# Shaping a nanobody against Psb28

The target is Psb28, a photosystem II protein from *Cyanophora paradoxa*. The site comprises exposed strands, a neighbouring helix and their adjoining loops.

Target sequence: MAKIQFIQGVDEEAIPDVKLSRSQDGANGIAKFYFDKPTVFDVYQGEITGLYLIDEEGELSTRTVYAKFINGKPQSIEASYIMNNREEWERFIRFMERYAKQNDLSFTKAKN

Starting nanobody: QVQLVESGGGLVQAGGSLRLSCAASGRTFSINIMGWYRQAPGKQRELVAAIYAGVLTNYGDFVKGRFTISRGNAKNTVYLQMNSLSVEDTAVYYCAADTGDITVNGYYSDPELDYWGQGTQVTVSS

Computed backbone of the complex, before any changes:
């Protein structure tokens, strides 16, 4: 069971858009997440502690998480997950495969 | 630059199976997308199957579970296992690859991939 949380123990129900980038030598990567109207805002008004990616292998996390506001109200969250070696890339991709299968997500070449 | 070489095409009877292989060489470290397209005479090139980030897969609607894309163990090789072939599957099959970024659950835009093999003919007889 793959899940995403902004607050540990509280599953996020919004499905993000994710852009995956990898360096030309394959040694580094970044996943950029965009959550439109994430459900965490319906149940929590405090500071977001991070992004947590949880599956049967355990938890991956980042603190590079930013909420976006319109007219003083939170509307979206952007987050970045950085991978500094091939092992971290492969671990993240296993999470992403599980999450994508569970949620029937589509893949394509990113524009630009 | 990346070079792609297909193999495994040929003549097969309807209902039969065929396995295509594609090997990449050159600057292969940055390949993020690799897969198969096909083109029959007078028709537009269409996606058959592709692997993104070595694991994440898409298939063309016409595949309907008959074909499976897979990746070679730690190699820059992909395979296309084609089962239950019909005359409508007759086409030139191209291996394609790209070094660009991947979108998951983003807007569907399928810009043309940058690298293409020369193609291998698959002919299905009835």
């Amino acid at each position: 069971m793959a899940k995403i949380q902004f607050i540990q123990g509280v599953d996020e129900e919004a499905i993000p858009d994710v852009k995956l980038s990898r360096s030309q030598d394959g040694a580094n990567g970044i996943a950029k997440f965009y959550f439109d109207k994430p459900t965490v805002f319906d149940v929590y008004q405090g500071e977001i502690t991070g992004l947590y990616l949880i599956d049967e292998e355990g938890e991956l996390s980042t603190r590079t998480v930013y909420a976006k506001f319109i007219n003083g109200k939170p509307q979206s969250i952007e987050a970045s997950y950085i991978m500094n070696n091939r092992e971290e890339w492969e671990r993240f991709i296993r999470f992403m495969e599980r999450y994508a299968k569970q949620n029937d997500l589509s893949f394509t070449k990113a524009k630009n | 630059q990346v070079q792609l070489v297909e193999s495994g095409g040929g003549l097969v009877q309807a209902g039969g199976s065929l396995r295509l292989s594609c090997a990449a060489s050159g600057r292969t470290f940055s390949i993020n997308i690799m897969g198969w397209y096909r083109q029959a005479p007078g028709k537009q090139r269409e996606l058959v199957a592709a692997i993104y980030a070595g694991v994440l897969t898409n298939y063309g609607d016409f595949v309907k579970g008959r074909f499976t894309i897979s990746r070679g163990n730690a190699k820059n090789t992909v395979y296309l296992q084609m089962n239950s072939l019909s005359v409508e599957d007759t086409a030139v099959y191209y291996c394609a690859a790209d070094t660009g970024d991947i979108t998951v659950n983003g807007y569907y835009s399928d810009p043309e991939l940058d690298y293409w093999g020369q193609g291998t003919q698959v002919t299905v007889s009835s």

All structures and binding outcomes here are computed predictions, and none comes from an experiment. Numbering runs sequentially along each chain rather than following an antibody scheme.

Initially, the binder's CDR3 pairs backbone to backbone with target Val18 and Leu20 on one side and Ser106, Thr108 and Ala110 on the other. CDR2 lies against the helix and target Phe107, while CDR1 reaches the loop around target Gln24. Each trial mutates the parent sequence, meaning the best binder so far, and mutations are carried forward only after a predicted gain.

## The CDR3 strand and its flanks

Trial 1 combines L56I and T103I for a predicted gain. Binder Ile103 keeps threonine's backbone hydrogen bond to target Thr108 and adds packing against Lys19, Thr108 and Ala110, whose aliphatic parts plausibly suit a nonpolar neighbour. Binder residue 56 exchanges target Met96 for Ile93. Either mutation could be responsible, and both enter the parent sequence.

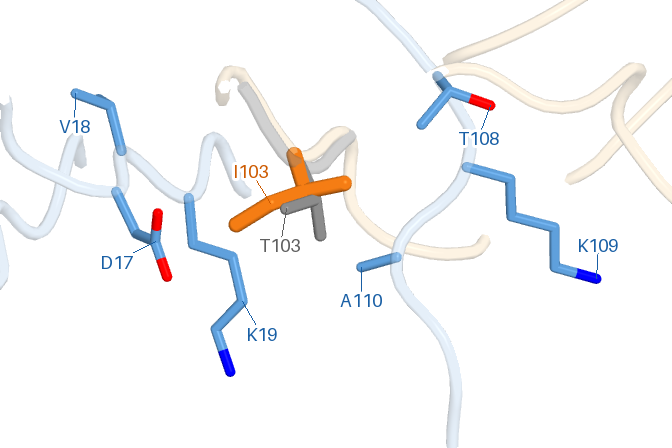
T103I beside target Lys19, Thr108 and Ala110, with the old side chain gray, the new one orange and target residues blue. Throughout, dashed lines are the polar contacts of just the one model drawn; the description keeps to bonds found in a majority of the models.

In trial 2, P111D and D114K bring a predicted loss. Binder Asp111 reaches target Lys109, Lys111 and Asn112, but reversing the charge at position 114 removes its salt bridge to target Lys109. That missing charge pair is a likely cause.

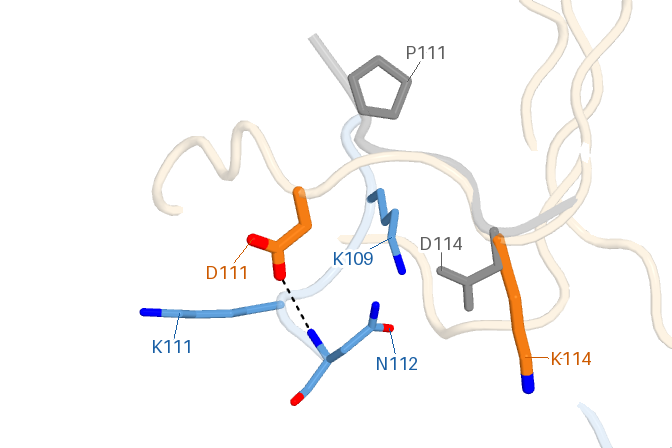
P111D and D114K near target Lys109, Lys111 and Asn112, with the old binder laid onto the new pose.

Trial 3 makes N32Q, V104I, N105K and G106S, and predicted binding is about unchanged. Binder Gln32 gains a hydrogen bond to the backbone of target Leu20, and Ile104 adds packing against target Val18 and Leu20. Binder Lys105 gives up contact with target Asp17, so small effects may cancel.

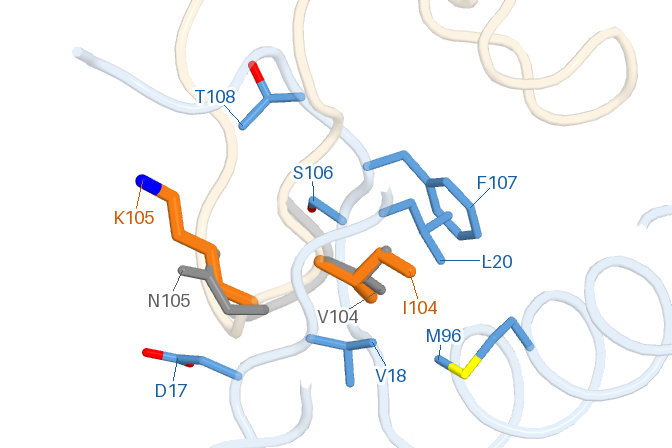
V104I and N105K among target Asp17, Val18, Leu20 and Ser106.

F29L, V104I, S109E and P111M produce a predicted loss in trial 4. Binder Met111 reaches target Lys109 and Lys111, but Leu29 gives up most of phenylalanine's contact with the target's Gln24 to Gly26 loop. Binder residue 109 also loses its backbone hydrogen bond to target Thr108. These losses may outweigh the added packing.

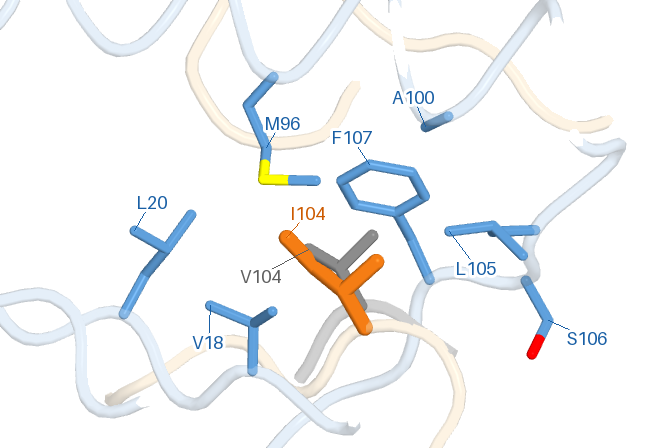
V104I surrounded by target Val18, Leu20, Met96 and Leu105.

Trial 5 pairs I56L with P111E and is neutral in the prediction. Binder Leu56 returns from target Ile93 to Met96, and Glu111 rests against target Lys109 without forming a salt bridge. Tolerance of this reversal suggests that T103I mattered more in trial 1, although P111E could mask a cost.

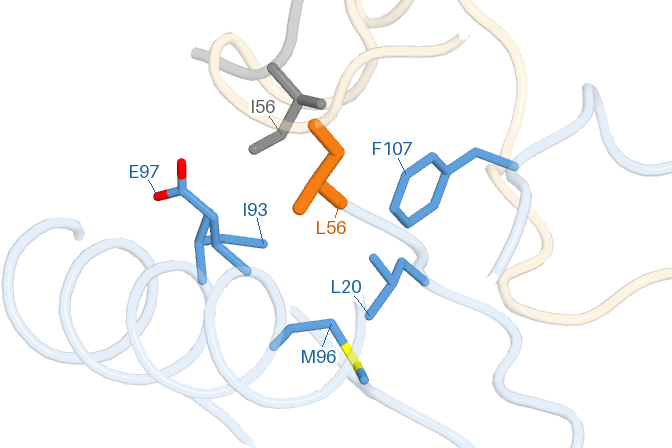
I56L against target Ile93, Met96, Glu97 and Phe107.

## CDR2 and the hydrophobic patch beside the helix

With Y52L, V55T, I102V and V104I, trial 6 shows no clear predicted change. Binder Thr55 leaves target Ile93 and hydrogen-bonds to Glu97, a natural partner for a hydroxyl. Meanwhile, the smaller binder residues Leu52 and Val102 lose target Thr108 and Phe107, respectively. The parent sequence stays.

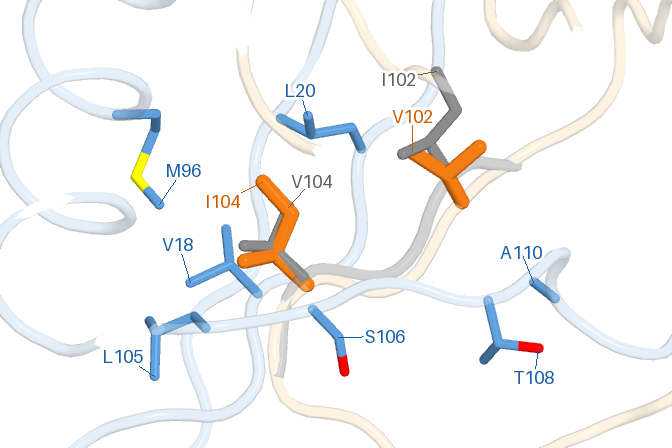
V104I and I102V near target Val18, Leu20 and Met96.

Trial 7 introduces N32Q, Y52L, A53G and I102V, giving a slight predicted gain. Where binder Asn32 only grazes target Arg22, the longer Gln32 hydrogen-bonds to the backbone of target Leu20 and lies against Leu20 and Trp89. Binder Gly53 gives up alanine's contacts with target Trp89 and Ile93, perhaps leaving room for the glutamine. Binder Leu52 and Val102 both touch target Phe107. All four mutations are kept, with their separate contributions unresolved.

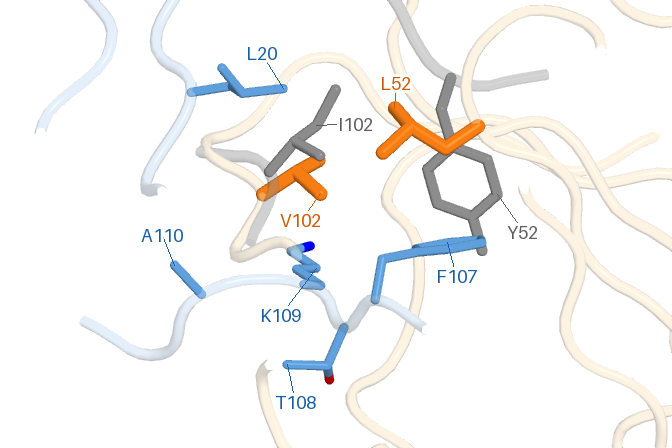
I102V and Y52L beside target Leu20, Phe107 and Thr108.

For I33L and V104L, trial 8 returns a predicted loss. Binder Leu33 keeps target Phe107 but loses Lys109, while Leu104 trades target Leu20 for Ala100. Both side chains remain hydrophobic, so shape is the likelier issue: leucine branches farther from the backbone than either residue it replaces.

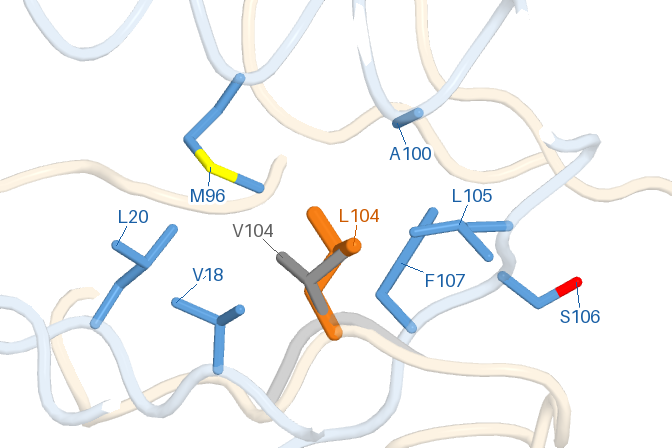
V104L among target Leu20, Met96, Ala100 and Leu105.

Trial 9 tests S30N, I56Y, I103S and N105Y, and the result is a predicted loss. Binder Tyr56 adds a hydrogen bond to the backbone of target Leu105. However, Ser103 no longer reaches target Lys19, and Tyr105 lacks asparagine's hydrogen bonds to target Pro16 and Asp17. Poorer side-chain support along CDR3 may explain the outcome.

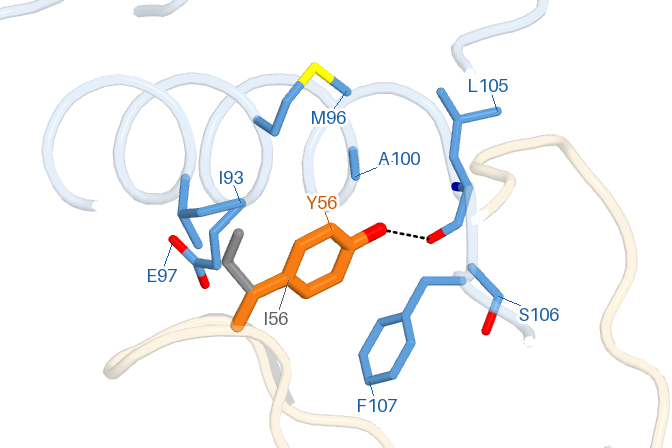
I56Y near target Met96, Glu97, Leu105 and Phe107, with the old binder laid onto the new pose.

## The rim of the site

V55G and S109E leave the prediction essentially level in trial 10. Binder Glu109 replaces a hydrogen bond to target Thr108 with a salt bridge to Lys111. Binder Gly55 meets target Glu97 through a backbone hydrogen bond in place of packing. These look like even exchanges, and neither is kept.

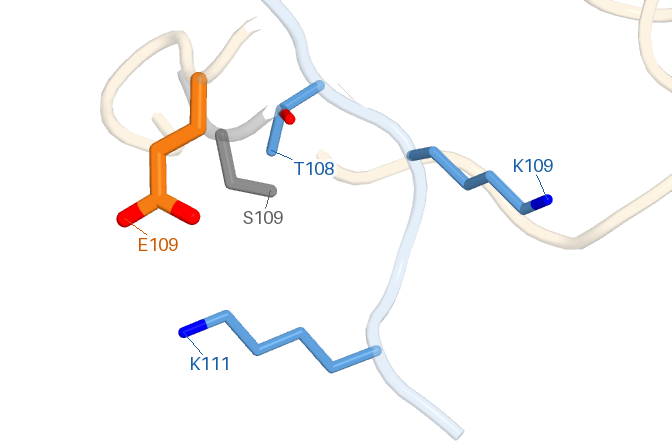
S109E beside target Thr108, Lys109 and Lys111.

In trial 11, F29L and P111M yield a predicted gain, and both join the parent sequence. Binder Pro111 touches only target Lys109, whereas the long, flexible methionine also covers Phe107 and Thr108. Binder Leu29 retains target Arg22 and Asp25 but loses Arg86, so methionine seems the likelier contributor. The same pair appears in trial 4's predicted loss, which suggests that companion mutations or the parent sequence alter its value.

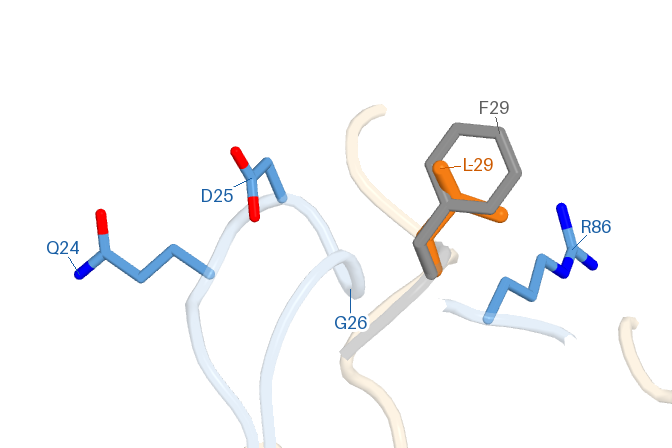
F29L near target Gln24, Asp25, Gly26 and Arg86.

## The paired strands and their neighbours

Trial 12, with V104I and N105K, makes little predicted difference. Binder Ile104 meets the same target residues as valine. Binder Lys105 loses hydrogen bonds to target Pro16 and Asp17 but keeps backbone pairing with Ser106 and touches Thr108. Asparagine's side-chain bonds thus appear dispensable here, making them a weaker explanation for trial 9.

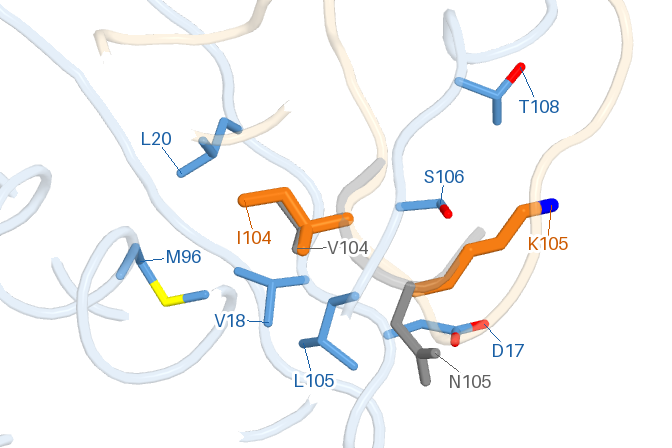
V104I and N105K beside target Asp17, Met96, Ser106 and Thr108.

L52Y, I103T and L113F lead to a predicted loss in trial 13. The new aromatic rings add packing, Tyr52 with target Leu20 and Ile93, and Phe113 with target Lys109. Yet binder Thr103 loses target Ala110, and binder Gln32 loses its hydrogen bond to target Leu20 and its contact with Trp89. The added bulk may displace more useful interactions.

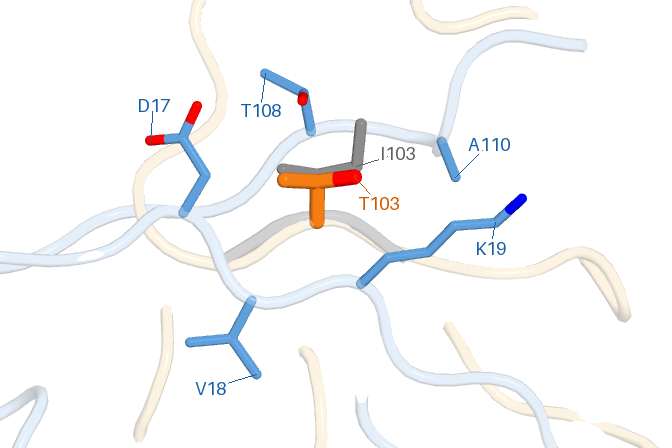
I103T near target Lys19, Thr108 and Ala110.

Trial 14 makes I51W and I103W, with a large predicted loss. Binder Trp103 spreads over target Asp17, Val18, Lys19, Tyr34 and Ala110, while Trp51, like isoleucine, scarcely reaches target Phe107. These contacts do not explain the size of the loss. Strain from fitting bulky rings, possibly within the nanobody itself, is one interpretation.

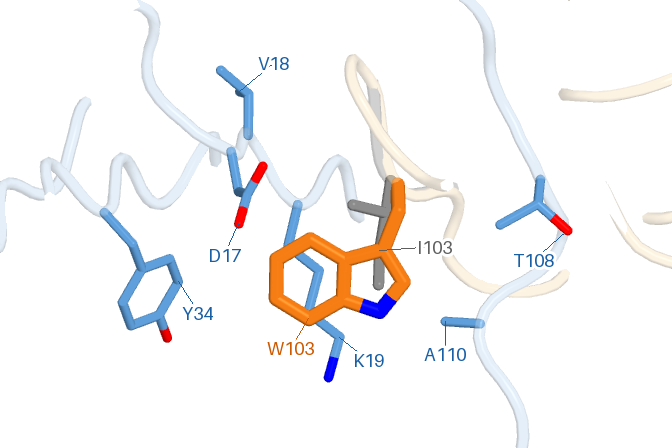
I103W against target Asp17, Lys19, Tyr34 and Ala110.

G53Y and E112Q give a predicted loss in trial 15. Binder Gln112 preserves the backbone hydrogen bond to target Lys109. Binder Tyr53 settles against target Leu20, Trp89 and Ile93, while Gln32 again loses its Leu20 hydrogen bond and Trp89 contact. The ring and the glutamine probably compete for space.

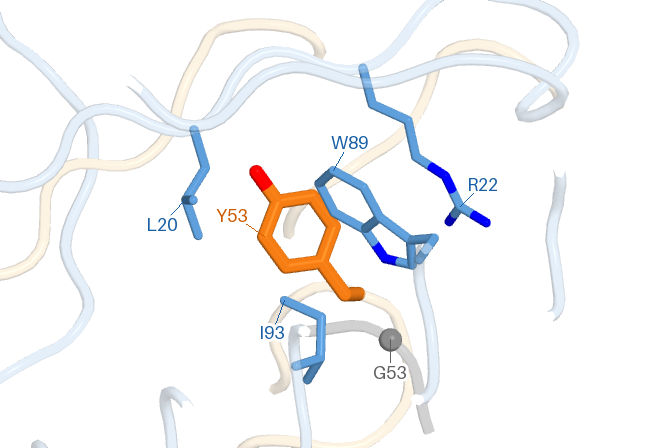
G53Y near target Leu20, Trp89 and Ile93, with the old binder laid onto the new pose.

Trial 16 combines Q32L, V104K, N105M and E112K, and the predicted loss is large. The strand pairing shifts: binder Lys104 now pairs with target Thr108, while Met105 takes over target Val18 and Met96. The cost of burying a charge in valine's hydrophobic pocket plausibly drives this rearrangement. Binder Leu32 and Lys112 also lose hydrogen bonds to target Leu20 and Lys109, respectively.

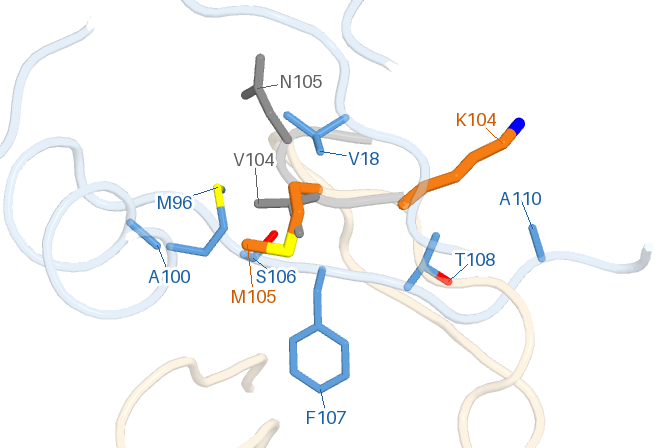
N105M and V104K among target Val18, Met96, Thr108 and Ala110.

From I33F, G54Y and I103H comes a predicted loss in trial 17. Binder Phe33 and Tyr54 add bulk without new partners. Binder His103 hydrogen-bonds to target Asp17, but Asn105 loses its own bond to that residue, and Val104 loses target Leu20. The new polar contact may come at its neighbours' expense.

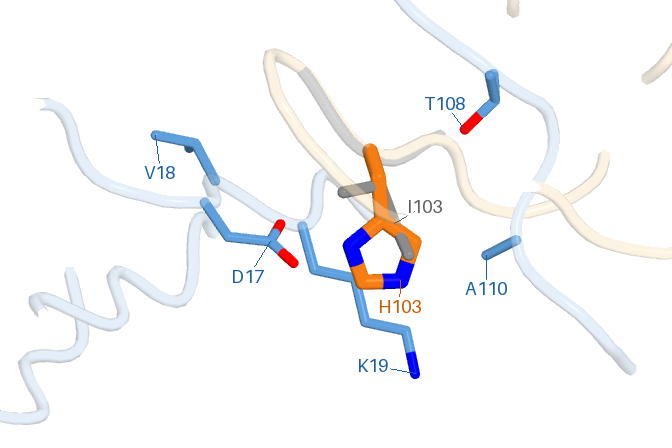
I103H beside target Asp17, Lys19 and Ala110.

## The polar surface at target Glu97 and Thr108

Trial 18 introduces V55T, Y108K and S109E for a slight predicted gain, and all are kept. Binder Thr55, similar in shape to valine but more polar, still lies against target Glu97 and adds a backbone hydrogen bond to it. Before and after mutation, binder residue 108 has no lasting target contact and residue 109 only brushes target Thr108, so contacts cannot explain any part they play.

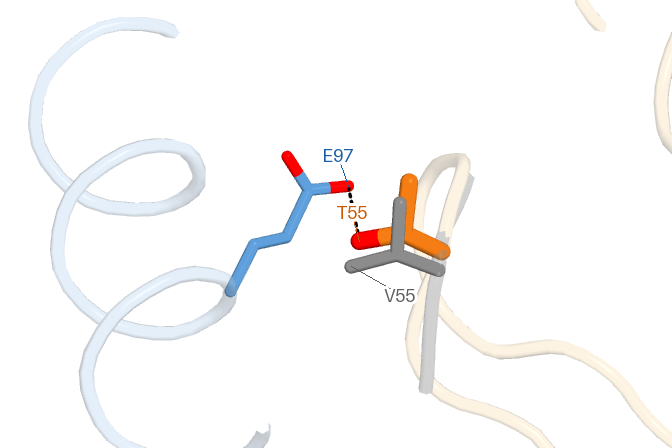
V55T beside target Glu97.

## What the target wants from a binder

The best design is that of trial 18, a large predicted gain over the start with a confidently modelled interface. It carries F29L, N32Q, Y52L, A53G, V55T, L56I, I102V, T103I, Y108K, S109E and P111M.

Final nanobody: QVQLVESGGGLVQAGGSLRLSCAASGRTLSIQIMGWYRQAPGKQRELVAAILGGTITNYGDFVKGRFTISRGNAKNTVYLQMNSLSVEDTAVYYCAADTGDVIVNGYKEDMELDYWGQGTQVTVSS

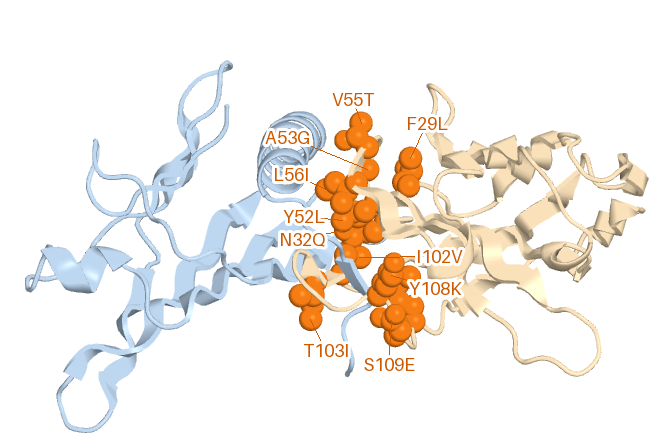
The final complex, with the target pale blue, the binder pale orange and side chains that differ from the start as orange spheres.

The predictions favor a CDR3 whose residues 101 to 105 pair with the target backbone on both sides. Moderate aliphatic side chains suit its centre: valine or isoleucine at 102, isoleucine at 103, and valine or isoleucine at 104, facing target Met96 and Leu105. Binder Asp101 matches target Lys19, while Asp98 and Asp114 match target Lys109.

Around that strand, the favored design covers target Phe107 with nonpolar binder residues Ile33, Leu52, Ile56 and Met111. Binder Gln32 reaches the backbone of target Leu20, position 53 stays small, and Thr55 meets target Glu97.

Although every trial changes several residues, the predictions argue against a charge at binder position 104, a lysine at 114, polar or bulky residues at 103, and aromatic rings crowded into positions 51 to 56.